# Nanobody design against a HicB family antitoxin

Target, a type II toxin-antitoxin system HicB family antitoxin from Cyanobacterium: MNNLFLYSFEIRPLREEEGGGYLISFPDFNECISDGETPEEAMKNGFDALQETINALESMGFPIPKPLSSKKNKDNFIQQIPENLYQRLETLAKKEKMTINSLINSLLEESLTKKETKIAS

Starting nanobody (VHH), numbered sequentially along the chain: QVQLVESGGGVVQPGRSLRLSCAASGSISSIRSMGWYRQAPGKQRELVASILRRSGYTNYADSVKGRFTISRDNSKNTMYLQMNSLKPEDTAVYYCYAAKITSSGAYIDDSYAYWGQGTQVTVSS

Folding the sequences together gives this model.
């Protein structure tokens, strides 16, 4: 079972001209959405839809989007990073021909390994 | 158990309009979303527009926003796609779908959705 709670989601009310109730969306996926009368119902329906989307991708052999892979989620994460550090990361990512998310994960993994080794010794 | 019939495709010049229809029949109570996909030669199917059955909320691919409008007539179990300002890159076979899940994108396979036969839209001078 995938840990579905690692994926970002957004719940917002739907305007009356949109049909009312609540919309849930999963920005890491292309067009994974659902709705409900209440936020709780929208969330339940949304995670059902997310699980079925993942099941369909697996059955068709398509790659499953990773959590925090969307441009919107990357932008939200990056906005908490000082601007000068972000620019350094973006420049290095371009030079290394990596996505900024892949570069960050690599740097964090390396840094955490070094710190974990020091603590154990 | 659900049958979908598309109509309205054809050959048109750039800048012109077409209206596609999709009539649904059969056991539609399990359907949670409907919409249109398209597939150009050598490419994967891509979502064009969708509508959630419960709310009627509509969603569009970025490439067609402002030009295409999905709508429905529940009394006739018919869904429409109004396609304005057509471009050569809109050339594709257009499929309507009816899905048992509210999921979307090019990822819905036959086990989660019913598909129409497809109607050709060709935009060429």
């Amino acid at each position: 079972m995938n840990n579905l709670f690692l994926y970002s989601f957004e719940i917002r009310p739907l305007r009356e001209e949109e049909g009312g109730g609540y919309l849930i969306s999963f920005p890491d996926f292309n067009e994974c959405i659902s709705d409900g009368e209440t936020p709780e119902e929208a969330m339940k329906n949304g995670f059902d839809a997310l699980q079925e989307t993942i099941n369909a991708l697996e059955s068709m052999g398509f790659p499953i989007p990773k959590p925090l892979s969307s441009k919107k989620n990357k932008d939200n994460f990056i906005q908490q990073i000082p601007e000068n550090l972000y620019q350094r990361l973006e420049t290095l990512a371009k030079k290394e021909k990596m996505t900024i998310n892949s570069l960050i994960n690599s740097l964090l993994e390396e840094s955490l390994t070094k710190k974990e080794t020091k603590i154990a010794s | 158990q659900v049958q979908l019939v598309e109509s309205g495709g054809g050959v048109v010049q750039p800048g012109r309009s077409l209206r596609l229809s999709c009539a649904a029949s059969g056991s539609i109570s399990s359907i949670r979303s409907m919409g249109w996909y398209r597939q150009a030669p050598g490419k994967q199917r891509e979502l064009v527009a969708s509508i959630l059955r419960r709310s009627g909320y509509t969603n569009y691919a970025d490439s067609v926003k402002g030009r295409f409008t999905i709508s429905r007539d529940n009394s006739k179990n018919t869904m429409y796609l109004q396609m304005n300002s057509l471009k050569p890159e809109d050339t594709a076979v257009y499929y309507c779908y009816a899905a048992k899940i509210t999921s979307s994108g090019a990822y819905i396979d036959d086990s989660y959705a019913y598909w129409g036969q497809g109607t050709q839209v060709t935009v060429s001078s």

All structures and binding changes here come from computational predictions, and none has been measured.

## Trial 1: I101V+S104T

With I101V+S104T in CDR3, the binder is predicted to hold the target about as tightly as before. The shorter Val101 still rests against target Glu52. Thr104 keeps the backbone-to-backbone hydrogen bond with target Glu31 but loses serine's other contacts there, which suggests that those add little. The starting design remains the current lead.

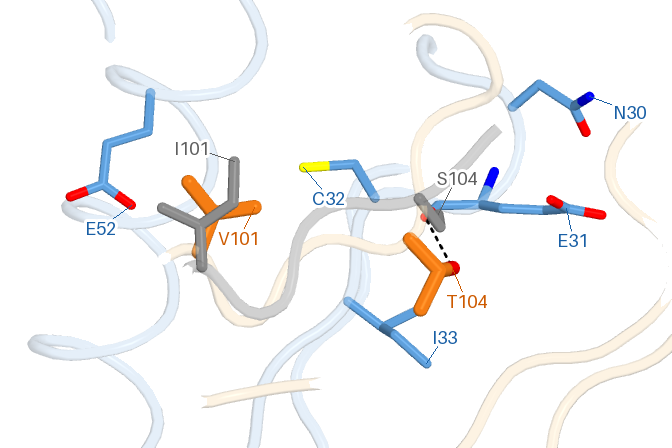
I101V and S104T near target Glu31 and Glu52, with old side chains in gray, new ones in orange and target residues in blue. Only one of the repeated predictions is pictured each time, with dashes for its possible hydrogen bonds; the text goes by what most predictions agree on, which may be fewer bonds.

## Trial 2: S104G+Y107I

The CDR3 pair S104G+Y107I is roughly neutral for predicted affinity and is not kept. Gly104 only grazes target Glu31, and Ile107 gives up the tyrosine's packing against target Leu57, Met60 and Phe62. Binder Thr102 and Ser103 also lose hydrogen bonds. Binder Ile108 now meets target Met60, which may compensate in part, but the contacts do not fully explain why so little changes.

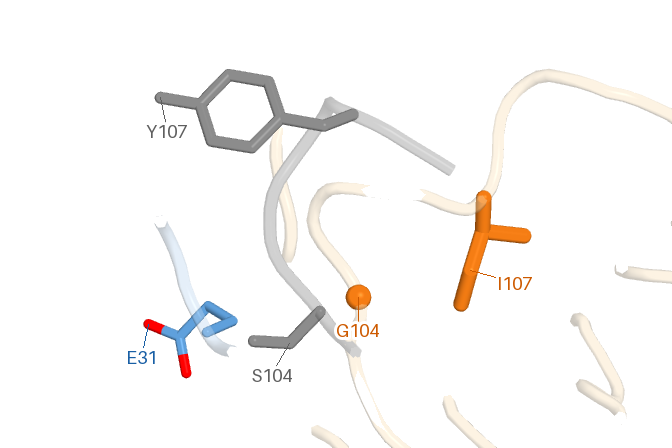
S104G and Y107I with target Glu31, the old binder overlaid on the new pose.

## Trial 3: L52S+S103Y

Between the current lead and the L52S+S103Y variant, the better predicted binder is the current lead. In the lead, CDR2 Leu52 lies against the target strand at Ile33, Ser34 and Asp35, and CDR3 Ser103 hydrogen-bonds to target Thr53. The variant cannot be placed reliably. Lost nonpolar cover on the strand or crowding by the large tyrosine could each be responsible.

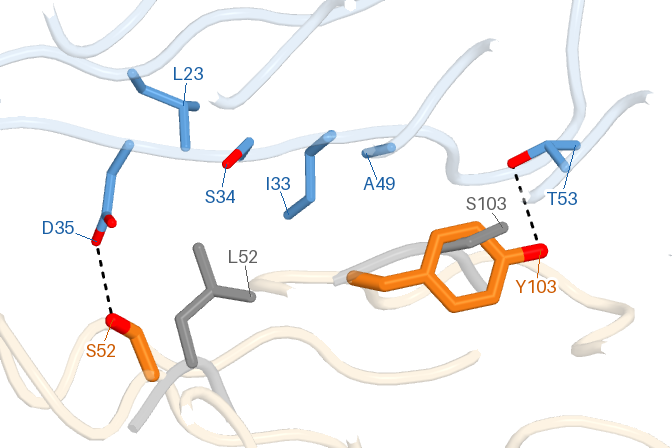
L52S and S103Y with target Ile33, Ser34, Asp35 and Thr53.

## Trial 4: R54K+G56L

The computed verdict on R54K+G56L, both in CDR2, is reduced binding. Binder Arg54 lies along target Asp35, Gly36 and Glu37, forming a salt bridge with the last, whereas Lys54 pairs with target Glu41. Leu56 adds a backbone hydrogen bond and packing at target Glu18, but the binder shifts and its framework residues Gln44 and Leu47 lose their contacts. The gains apparently do not pay for that rearrangement.

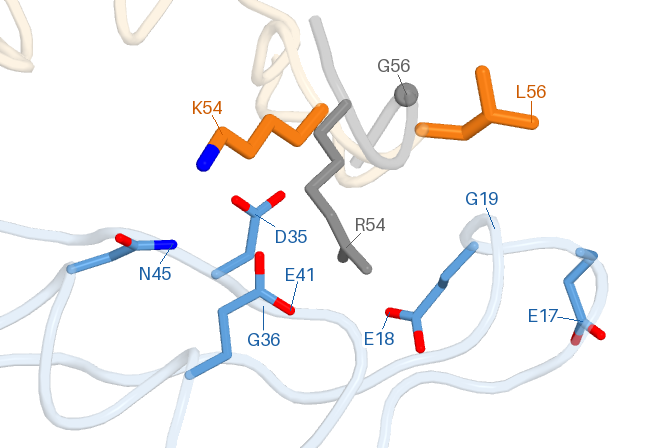
R54K and G56L with target Glu18, Gly19, Asp35 and Glu41.

## Trial 5: R32N+D109R

The R32N+D109R variant is expected to bind better, and it becomes the current lead. In CDR3, Asp109 touches target Ser59 and Met60, while Arg109 lies along the target helix at Glu52, Asn55 and Ala56 and forms a salt bridge with Glu52. Binder Thr102 and Ser104 gain backbone hydrogen bonds to target Ser34 and Ile33, respectively.

A positive charge plausibly suits this acidic helix. CDR1 position 32 makes no stable contact with either side chain, although an indirect contribution cannot be excluded.

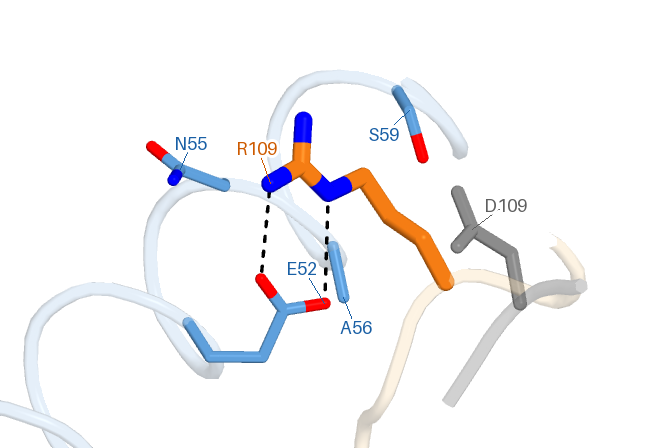
D109R with target Glu52, Asn55, Ala56 and Ser59, the old binder overlaid on the new pose.

## Trial 6: R54N+S104P

With R54N+S104P, the binder is predicted to bind far less tightly, and its placement becomes uncertain. In the current lead, Arg54 forms salt bridges with target Asp35 and Glu37, which a short, neutral asparagine cannot do. Proline lacks an amide hydrogen and restricts the loop, so it may disrupt the backbone bond between binder position 104 and target Ile33.

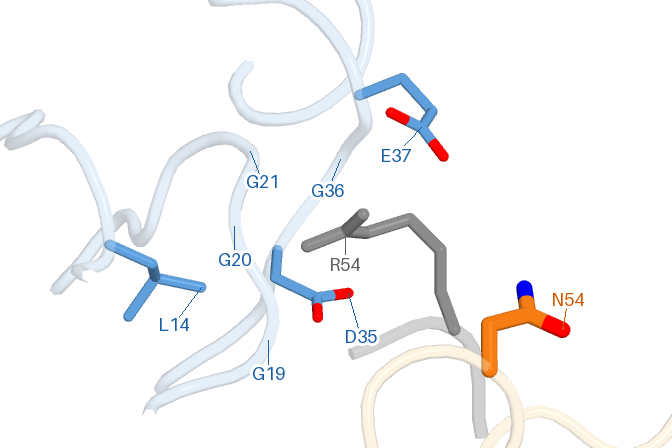
R54N with target Gly20, Asp35 and Glu37, the variant overlaid on the earlier pose.

## Trial 7: I101L

I101L is an affinity-reducing mutation in the modelled complex. Leucine touches target Glu52 as isoleucine does, but binder Thr102 and Ser104 lose their backbone hydrogen bonds to the target strand. In this pose, isoleucine's branching close to the backbone may help CDR3 keep the shape those bonds require.

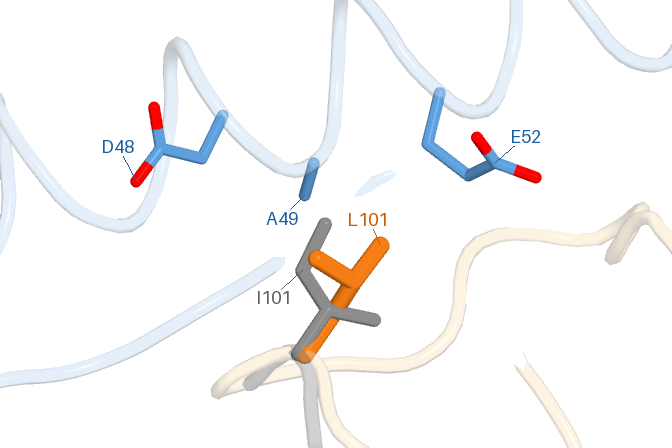
I101L with target Asp48, Ala49 and Glu52.

## Trial 8: R54T+I101S+Y107P

Of the current lead and the R54T+I101S+Y107P variant, the lead is by far the better predicted binder. The mutations remove the arginine that pairs with target Asp35 and Glu37, the isoleucine beside target Glu52, and the ring covering target Thr53, Leu57, Met60 and Phe62. No dependable pose emerges, and the loss cannot be assigned to one mutation.

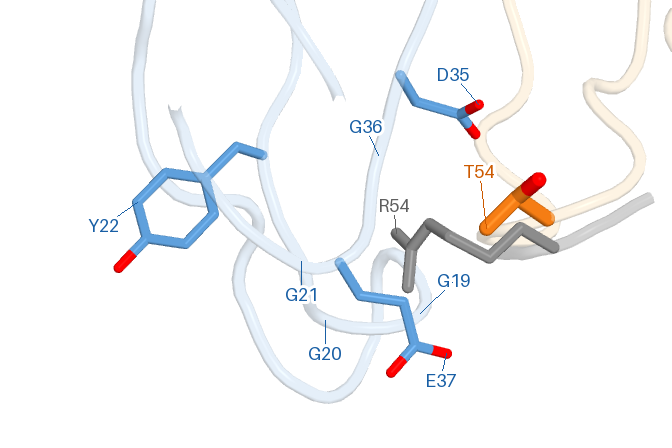
R54T with target Gly20, Asp35, Gly36 and Glu37.

## Trial 9: R54L+N59L+Y107F

For R54L+N59L+Y107F, the predicted verdict is greatly reduced binding. Leu54 touches target Asp35 but cannot form salt bridges. In CDR2, Leu59 keeps contact with target Ile33 but lacks asparagine's hydrogen bond to target Glu31. Phe107 retains only target Met60 from the tyrosine's patch. The binder shifts, and CDR3 loses its backbone bonds to the strand. Nonpolar contact seems a poor substitute for this set of polar groups.

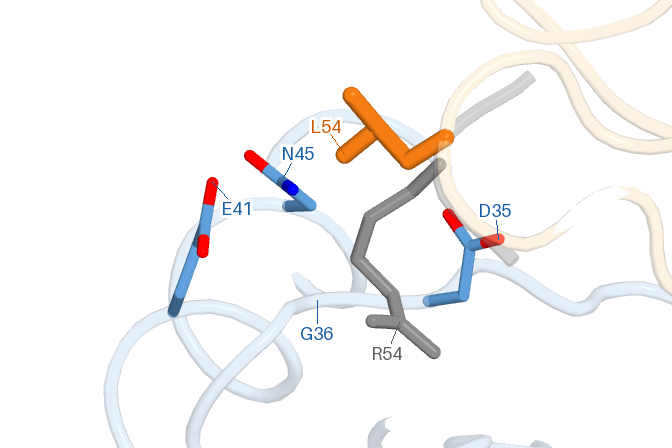
R54L with target Asp35, Gly36 and Glu41, the old binder overlaid on the new pose.

## Trial 10: L52N+R54H

The L52N+R54H variant is expected to bind much worse, and its position on the target is unresolved. Asn52 puts a polar amide where leucine covers target Ser34 and Asp35. His54 is shorter than arginine and mostly uncharged, so it probably cannot maintain the salt bridges to target Asp35 and Glu37. Either mutation could loosen CDR2.

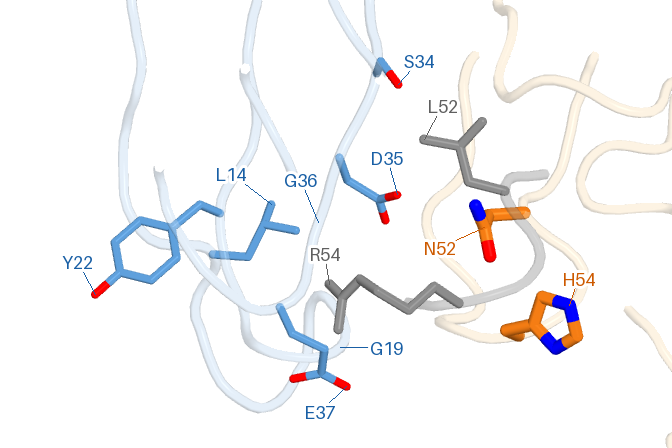
L52N and R54H with target Ser34, Asp35 and Glu37, the variant overlaid on the earlier pose.

## Trial 11: S104G

With S104G, the binder is predicted to bind more tightly, and the variant becomes the current lead. Gly104 preserves the backbone hydrogen bond with target Ile33, and binder Tyr57 regains contact with that residue. Glycine may let the loop settle with less strain, though the contacts change too little to establish this. The same mutation accompanies a neutral result in trial 2, where it is paired with Y107I on a different lead.

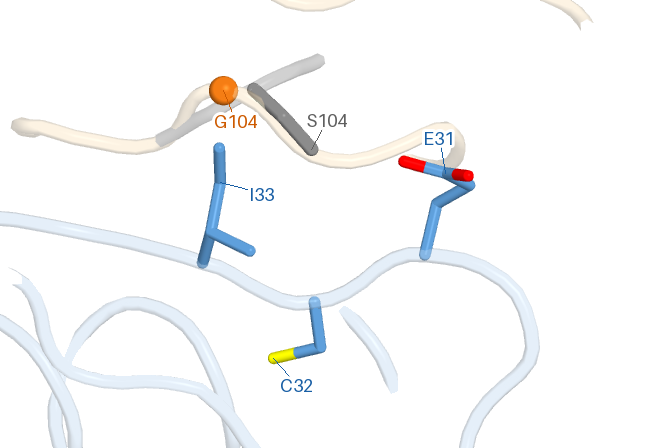
S104G with target Glu31, Cys32 and Ile33.

## Trial 12: N59W+A99L+I101L

N59W+A99L+I101L enhances computed affinity, and all three mutations join the current lead. Trp59 trades a hydrogen bond for packing against target Asn30 and Glu31. In CDR3, Leu99 reaches target Glu52 where alanine has no stable contact, and Leu101 moves along the target helix to Asn45, Asp48 and Ala49.

The pose changes as well. Binder Thr102 and Gly104 release the target strand, binder Asn32 now hydrogen-bonds to it at Ile33 and Ser34, and framework Tyr37 meets target Met60. Since I101L alone is unfavorable in trial 7, its value probably depends on the surrounding residues and pose.

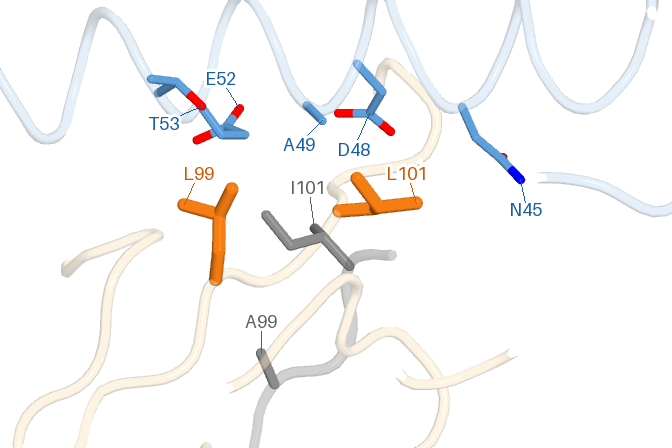
A99L and I101L with target Asn45, Asp48, Ala49 and Glu52.

## Trial 13: Y57D

Between the current lead and the Y57D variant, the predictions strongly favor the lead. CDR2 Tyr57 sits among target Leu14, Glu18, Leu23 and Ile33. Aspartate removes the ring from this largely hydrophobic patch and would bring a negative charge near Glu18. Both effects may matter, although the variant has no reliable pose to inspect.

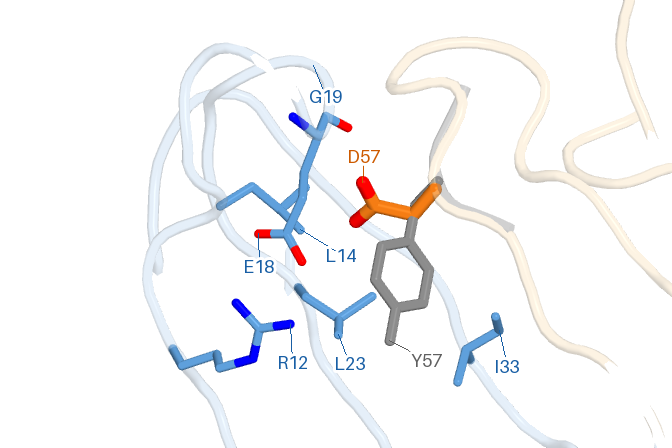
Y57D with target Leu14, Glu18, Leu23 and Ile33, the variant overlaid on the earlier pose.

## Trial 14: L101S

The modelled verdict on L101S is sharply reduced binding. Serine keeps none of leucine's packing against target Asn45, Asp48 and Ala49. Binder Asn32 also loses its hydrogen bonds, and binder Tyr37 leaves target Met60. This single mutation suggests that nonpolar bulk at position 101 supports contacts well beyond its own.

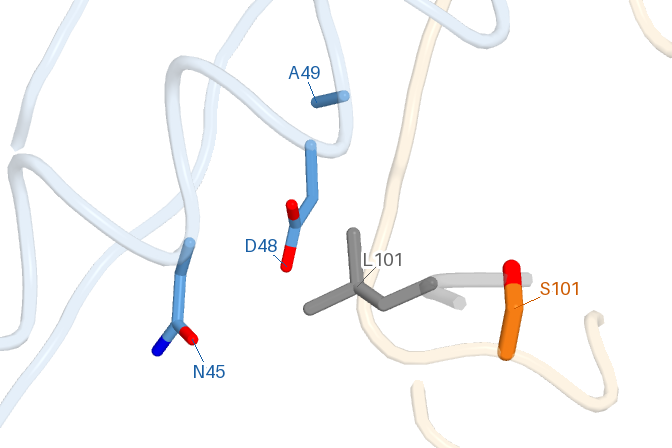
L101S with target Asn45, Asp48 and Ala49.

## Trial 15: L99N+L101N+T102N

The L99N+L101N+T102N variant is predicted to bind far worse. Asn99 loses contact with target Glu52, and Asn101 leaves leucine's site to touch that glutamate. Binder position 102 exchanges hydrogen bonds with target Asp48 for others with target Ser34 and Asn45. The binder shifts, losing contacts through its Asn32 and Tyr37. The new polar bonds apparently cannot replace the lead's fit against the helix.

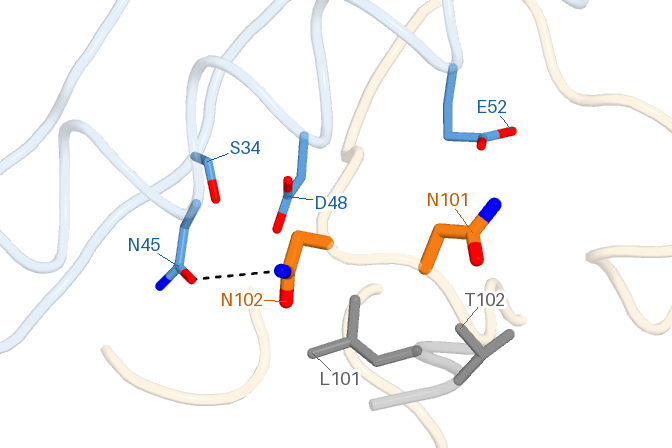
L101N and T102N with target Ser34, Asn45, Asp48 and Glu52, the old binder overlaid on the new pose.

## Trial 16: L99K

With L99K, the binder is expected to bind less tightly. Lysine still touches target Glu52 and adds a salt bridge to target Glu31 and a hydrogen bond to target Thr53. However, binder Asn32 loses its bond to the backbone of target Ile33, and binder Leu101 parts from target Ala49. These losses, perhaps with the cost of partly burying a charge, seem to outweigh the new bonds.

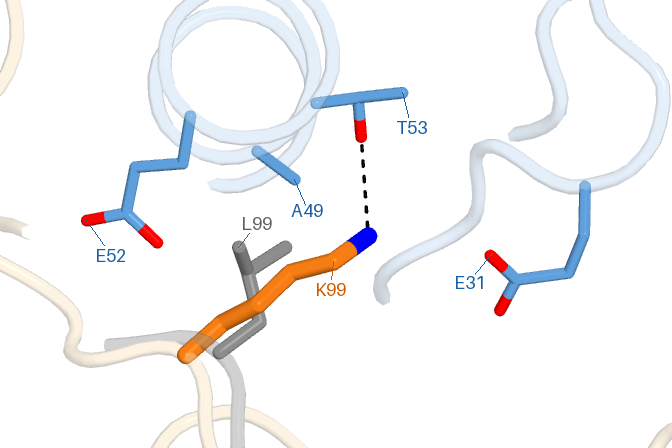
L99K with target Glu31, Ala49, Glu52 and Thr53.

## Trial 17: L99D+T102S

L99D+T102S greatly reduces predicted affinity. Asp99 loses leucine's contact with target Glu52, plausibly through repulsion between like charges. Ser102 touches target Ser34 and no longer makes threonine's hydrogen bonds to target Asp48. The binder moves, and its Asn32 and Tyr37 contacts again disappear. The effects of the two mutations cannot be separated.

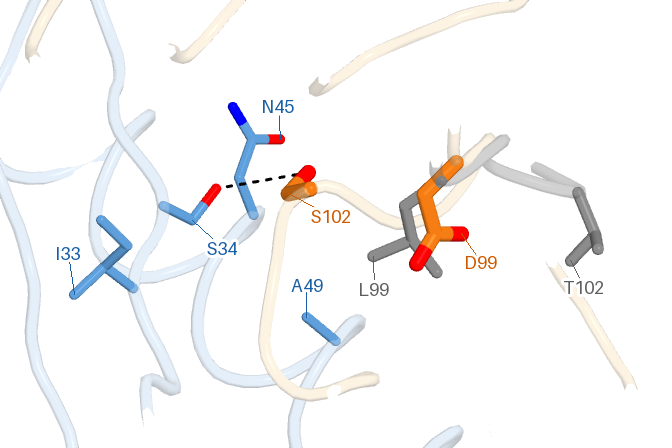
L99D and T102S with target Ile33, Ser34, Asn45 and Ala49, the old binder overlaid on the new pose.

## Final design

The best design is the lead from trial 12, which carries R32N+N59W+A99L+I101L+S104G+D109R. It is predicted to bind far better than the starting nanobody, and its interface is modelled with confidence.

Final sequence: QVQLVESGGGVVQPGRSLRLSCAASGSISSINSMGWYRQAPGKQRELVASILRRSGYTWYADSVKGRFTISRDNSKNTMYLQMNSLKPEDTAVYYCYALKLTSGGAYIRDSYAYWGQGTQVTVSS

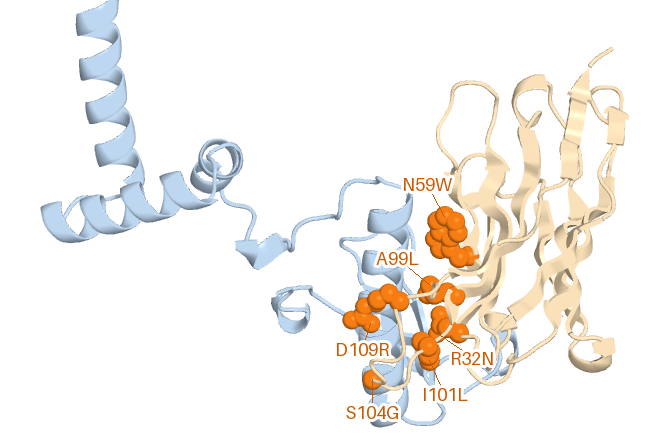
The final complex, with the target in pale blue, the binder in pale orange and side chains that differ from the start as orange spheres.

## What this target wants from a binder

In CDR2, the predictions favor an aromatic Tyr57 on the target patch of Leu14, Leu23 and Ile33, a nonpolar Leu52 on the strand, and a long, positive Arg54 beside target Asp35 and Glu37. Every variant that replaces Leu52 or Arg54 fares worse, though always with other mutations present. Binder Ser55 hydrogen-bonds to target Asp35, and binder Trp59 covers target Asn30 and Glu31.

In CDR3, they favor leucines at 99 and 101 together against the target helix, Thr102 hydrogen-bonded to target Asp48, and glycine at 104. This arrangement comes with a polar Asn32 from CDR1 on the strand and framework Tyr37 and Trp115 on target Met60. Binder Tyr107 and Arg109 contact the target in earlier leads but are not part of the final interface.

The predictions disfavor aspartate near the target's glutamates, small or polar replacements for the interface leucines, and the tested combinations that put proline in CDR3. Although the site is acidic, positive charge does not help everywhere: at binder position 99, they prefer leucine's packing to lysine's salt bridge.